The target is human CHCHD7 (coiled-coil-helix-coiled-coil-helix domain-containing protein 7): MPSVTQRLRDPDINPCLSESDASTRCLDENNYDRERCSTYFLRYKNCRRFWNSIVMQRRKNGVKPFMPTAAERDEILRAVGNMPY

The starting binder is a nanobody of 122 residues: EVQLVESGGGLVQPGRSLTLSCAASGFTFSSYYMGWYRQAPGKQRELVALISSGSTLYADSVKGRFTISRDNAKNSIYLQMNSLRPEDTALYYCAKPEFEWDYMSELVMDYWGQGTQVTVSS

This is the structural model for those sequences.
Amino acid sequence: MPSVTQRLRDPDINPCLSESDASTRCLDENNYDRERCSTYFLRYKNCRRFWNSIVMQRRKNGVKPFMPTAAERDEILRAVGNMPY
Amino acid sequence: EVQLVESGGGLVQPGRSLTLSCAASGFTFSSYYMGWYRQAPGKQRELVALISSGSTLYADSVKGRFTISRDNAKNSIYLQMNSLRPEDTALYYCAKPEFEWDYMSELVMDYWGQGTQVTVSS
Repeated sequence: MPSVTQRLRDPDINPCLSESDASTRCLDENNYDRERCSTYFLRYKNCRRFWNSIVMQRRKNGVKPFMPTAAERDEILRAVGNMPY
Repeated sequence: EVQLVESGGGLVQPGRSLTLSCAASGFTFSSYYMGWYRQAPGKQRELVALISSGSTLYADSVKGRFTISRDNAKNSIYLQMNSLRPEDTALYYCAKPEFEWDYMSELVMDYWGQGTQVTVSS
């Protein structure tokens, strides 16, 4: 069975891996000075909000999987035109 | 409406054991991963343990000494803390993320209990 760590690092399950990693990297590089990393935290939070809105939409319409796969998310982002986070 | 209520903290001697409980309400308990975090005075809050429906993850500092568990019938998670050390002294928090799919990190834990104090004193 896949571990919690493996599931949380699976790009088909977790849409915001790069944003989370960027936030963590910022903290590591800045002695955990959170104020210097606020832009990364905001981007990560906006990423989570955006994909949750897509999940809610897909649940409403019965489209599975509710969290789009990595390939499906790439298509969605292309269609949006502007990076939404 | 989400409520997380920790209990079971106290003063204990080094080497002893303690069990923390977190009673949860206001959401579909079984579908979320949940976690225990702790914050010592003057330090940042840190992850202690995480549990999903079938898997656990532990901070290196507690691995082998602490066990997280879950009882979906009681909407509760537990933290069994063995071989306690003075360094484990902290306010312990139960937490959950806002979304079922959220990545595990302090940055995504949106709901926190008020905490239960654990003091390990020689």

Numbering runs sequentially along each chain, with no antibody scheme. The target site is mostly helical, with a few loop residues. It offers hydrophobic side chains (L8, I13, P15, L27), aromatic rings (F41, Y44, W51), polar groups (S20, N52) and arginines (R48, R49, R59).

All structures and outcomes here come from computational prediction, and none is measured. Each mutant is built on the best design so far, called the working design. At first this is the starting nanobody, which has no reliable placement on the target.

Q: What does S52V, in the binder's CDR2, do?

A: Computed binding probably goes down. A small hydroxyl side chain gives way to a branched hydrophobic one, but neither version is placed well enough for contacts to explain the result.

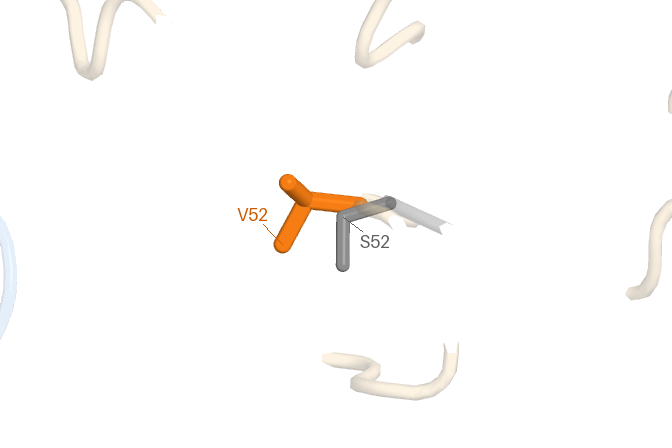
S52V with the old binder overlaid on the new pose, the old side chain gray and the new one orange; target residues, blue in close-ups, are too distant to appear. Throughout, dashed lines are the polar contacts of just the one model drawn; the description keeps to bonds found in a majority of the models.

Q: How does F99G, in CDR3, fare?

A: The predicted effect is probably negative. Glycine removes the ring and may loosen the loop, although the binder's position is again too uncertain to tell.

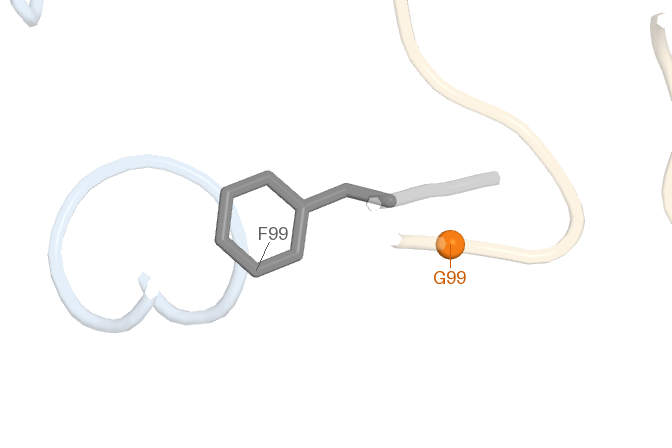
F99G, old binder overlaid on the new pose, with no target residue close enough to draw.

Q: What about F99D at the same position?

A: This mutant is predicted to bind worse, with some doubt. A short acid replaces the ring, and there are still no dependable contacts to interpret.

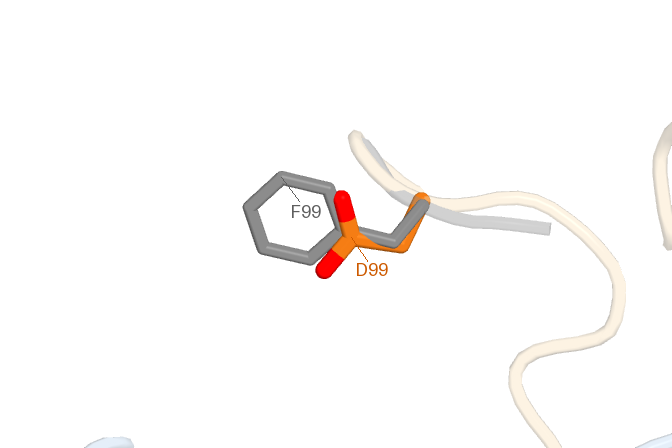
F99D, old binder overlaid on the new pose, with no target residue in range.

Q: And F99Y?

A: Computed binding goes up, and F99Y enters the working design. The nanobody now takes a definite position, with Y99 lying against target R48, R49 and N52. Tyrosine keeps the ring that glycine and aspartate lack and adds a hydroxyl, which may suit this polar patch better than phenylalanine does.

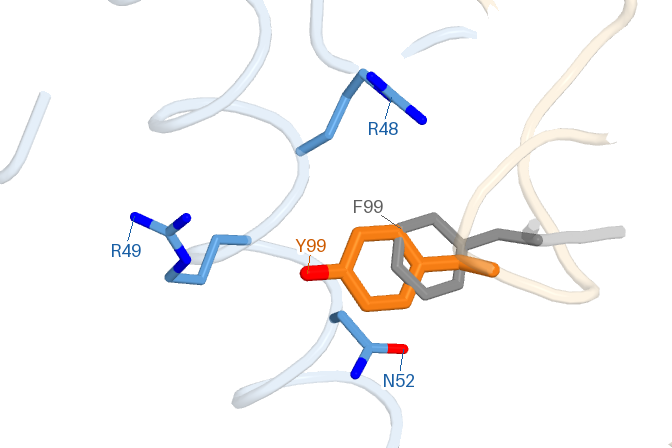
F99Y with target R48, R49 and N52.

Q: What follows from L107V, further along CDR3?

A: The predicted effect is strongly negative. Binder L107 rests on target S20 and makes a backbone hydrogen bond to target R34, whereas the mutant cannot be placed reliably. Valine is shorter and branches nearer the backbone, so it may lose reach or distort the loop.

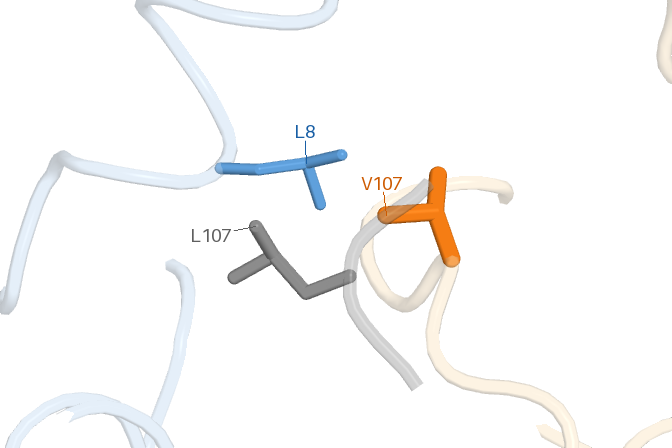
L107V with target L8, old binder overlaid on the new pose.

Q: How does the design respond to E100S in CDR3?

A: Computed binding goes down sharply. Binder E100 forms a salt bridge with target R59, and with serine the docking becomes uncertain. Losing the negative charge is a likely cause.

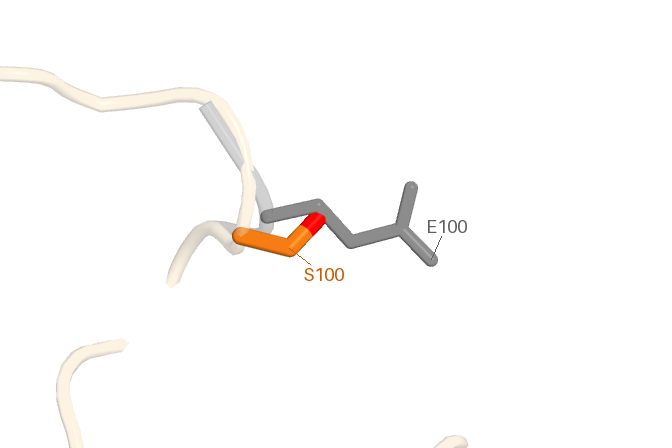
E100S, old binder overlaid on the new pose, with no target residue near enough to show.

Q: What happens when W101Y exchanges one CDR3 aromatic for another?

A: The mutant is predicted to bind far worse. Binder W101 nestles among target P15, R48, W51, N52, V55 and M67 and hydrogen-bonds to N52. With tyrosine, no trustworthy arrangement emerges, suggesting that its smaller ring cannot fill the space the indole occupies.

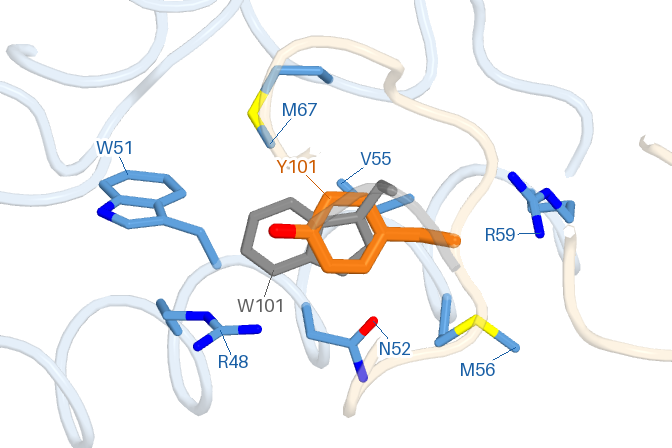
W101Y with target R48, W51, N52, V55, M56, R59 and M67.

Q: What is the effect of Y103E, also in CDR3?

A: Computed binding goes down a long way. Binder Y103 leans on target L8, and the glutamate version has no settled placement. A charged carboxylate is presumably a poor substitute for a ring beside leucine.

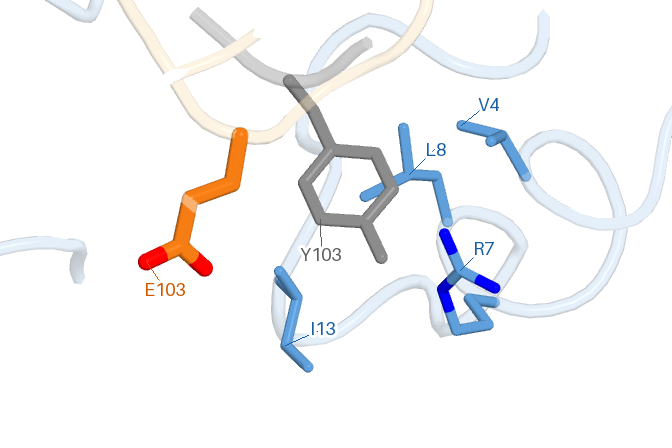
Y103E with target V4, R7, L8 and I13.

Q: Back at binder position 100, what does E100D do?

A: The predicted effect is positive, and E100D joins F99Y in the working design. Both acids form a salt bridge with target R59, so the contacts alone do not explain the gain. The shorter aspartate may hold the charge in place with less flexibility, whereas serine removes it altogether.

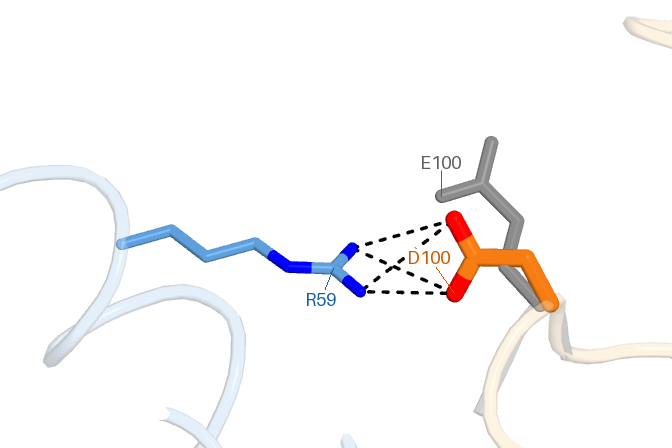
E100D with target R59.

Q: How does D110F, near the end of CDR3, turn out?

A: Computed binding probably goes down. Binder D110 pairs with the positive charge of target R48. Phenylalanine finds no consistent partner and the nanobody sits differently, which suggests that the salt bridge helps orient it.

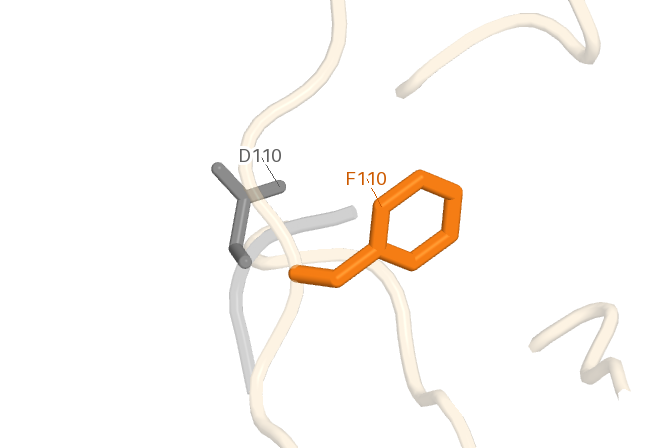
D110F, old binder overlaid on the new pose, with no target residue within drawing distance.

Q: What comes of the combined CDR3 edits M104F+S105D+V108G?

A: This mutant is predicted to bind far better, and all three edits pass into the working design. Binder M104 only grazes target V4 and L8, while F104 lies against L8, I13, N14 and P15. Binder S105 just brushes target Y44, while D105 presses against it and hydrogen-bonds to both Y44 and S20. Binder V108 rests on target Y44, while G108 instead makes a backbone hydrogen bond to R48.

The nanobody also shifts, and its L107 trades target S20 for L27. A ring on a largely hydrophobic patch, new hydrogen bonds and a more pliable backbone could all contribute, but no single edit can take the credit.

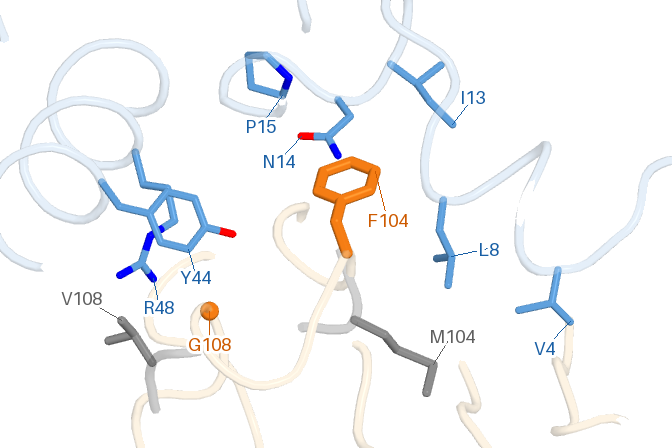
M104F+V108G with target V4, L8, I13, N14, P15, Y44 and R48.

Q: What does Y33F+D105S+G108V, a CDR1 edit with two reversions, do?

A: The predicted effect is large and negative. Binder Y33 has no stable target contact to lose, but D105 hydrogen-bonds to target S20 and Y44, and G108 to target R48. The mutant has no clear docking position. The reversions are the likelier cause, though an indirect effect of Y33F remains possible.

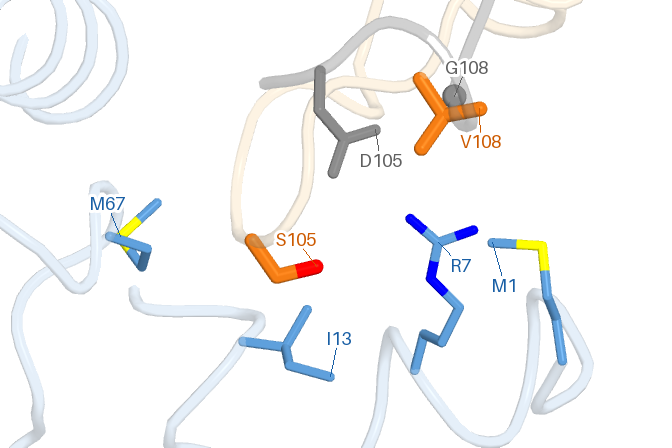
D105S+G108V with target M1, R7, I13 and M67, old binder overlaid on the new pose.

Q: How about D105S+G108V+D110F?

A: Computed binding goes down steeply, and the placement becomes unreliable. The edits alter the same hydrogen-bonding positions and also remove the acid that binder D110 offers target R48. Their separate costs cannot be distinguished here.

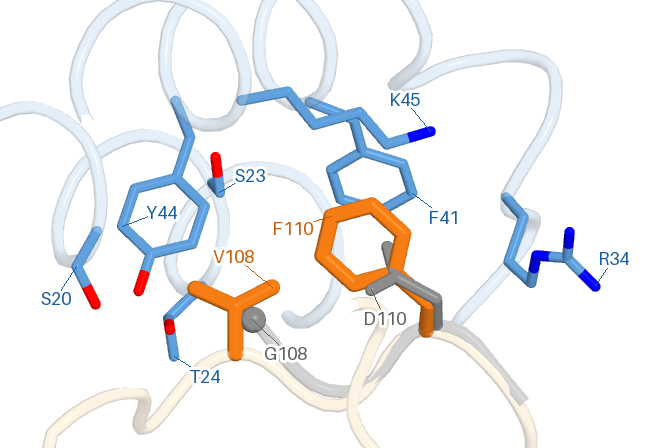
G108V+D110F with target S20, S23, T24, R34, F41, Y44 and K45, old binder overlaid on the new pose.

Q: And D105S+L107D+G108V?

A: The mutant is predicted to bind much worse, with no convincing fit to the target. In the working design, L107 sits against target S23, L27, F41 and Y44, a mostly hydrophobic surface unlikely to welcome aspartate. All three mutants carrying D105S+G108V fare badly, which points to that pair, but each has another edit too.

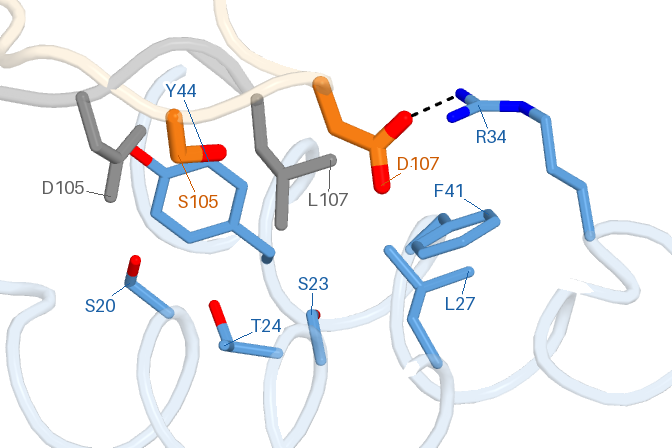
D105S+L107D with target S20, S23, T24, L27, R34, F41 and Y44.

Q: What does adding a hydroxyl through F104Y do?

A: Computed binding goes down, so F104 stays. Tyrosine keeps the contacts with target L8, I13, N14 and P15 and even adds a hydrogen bond to the I13 backbone. The contacts do not account for the drop; perhaps stripping water from the hydroxyl costs more than the bond returns.

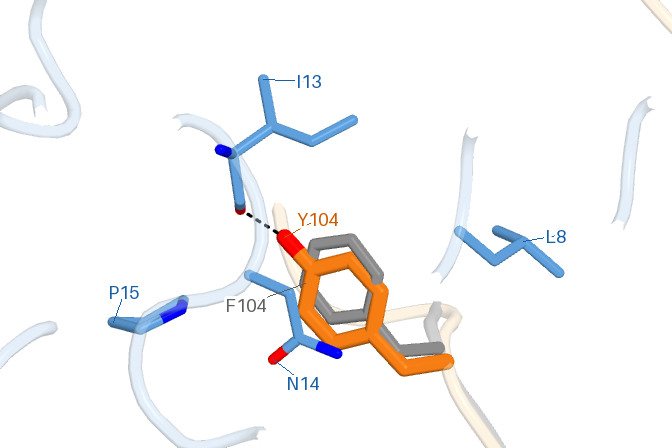
F104Y with target L8, I13, N14 and P15.

The best design overall is F99Y+E100D+M104F+S105D+V108G, which has a confidently modelled interface and is predicted to bind far better than the start: EVQLVESGGGLVQPGRSLTLSCAASGFTFSSYYMGWYRQAPGKQRELVALISSGSTLYADSVKGRFTISRDNAKNSIYLQMNSLRPEDTALYYCAKPEYDWDYFDELGMDYWGQGTQVTVSS

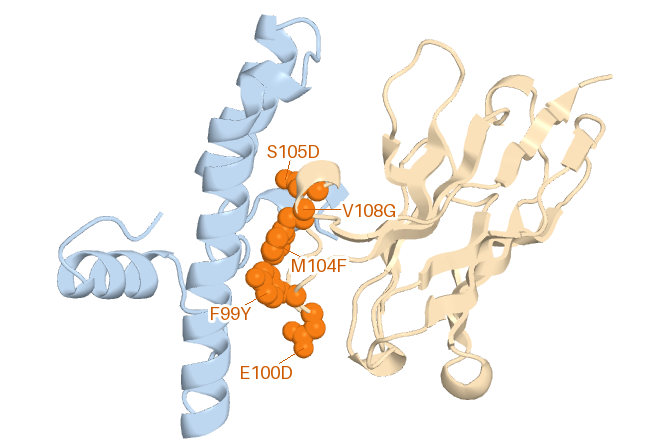
The whole final complex, with the target pale blue, the binder pale orange and the side chains that differ from the start as orange spheres.

For this target, the predictions favor an interface carried by CDR3, with further contacts from framework Q44 to target Y32 and from CDR2 L57 to target V4 and R7. They favor aromatic residues matched to their surroundings: tyrosine at 99 against polar target R48, R49 and N52, tryptophan at 101 beside target W51 and V55, tyrosine at 103 on target L8, and phenylalanine at 104 on target L8 and the I13 to P15 loop. Leucine at 107 covers the patch around target L27 and F41.

The predictions also favor acids facing the arginines, with binder D100 at target R59 and binder D110 at target R48. Binder D102 pairs with R48 too, though no mutant tests it. Aspartate at 105 and glycine at 108 supply hydrogen bonds and are supported as a set with F104. The changes to avoid, on these predictions, are shrinking binder W101 or L107, putting an acid at 103, removing the charge at 100 or probably 110, reverting 105 and 108 together, and adding a hydroxyl at 104.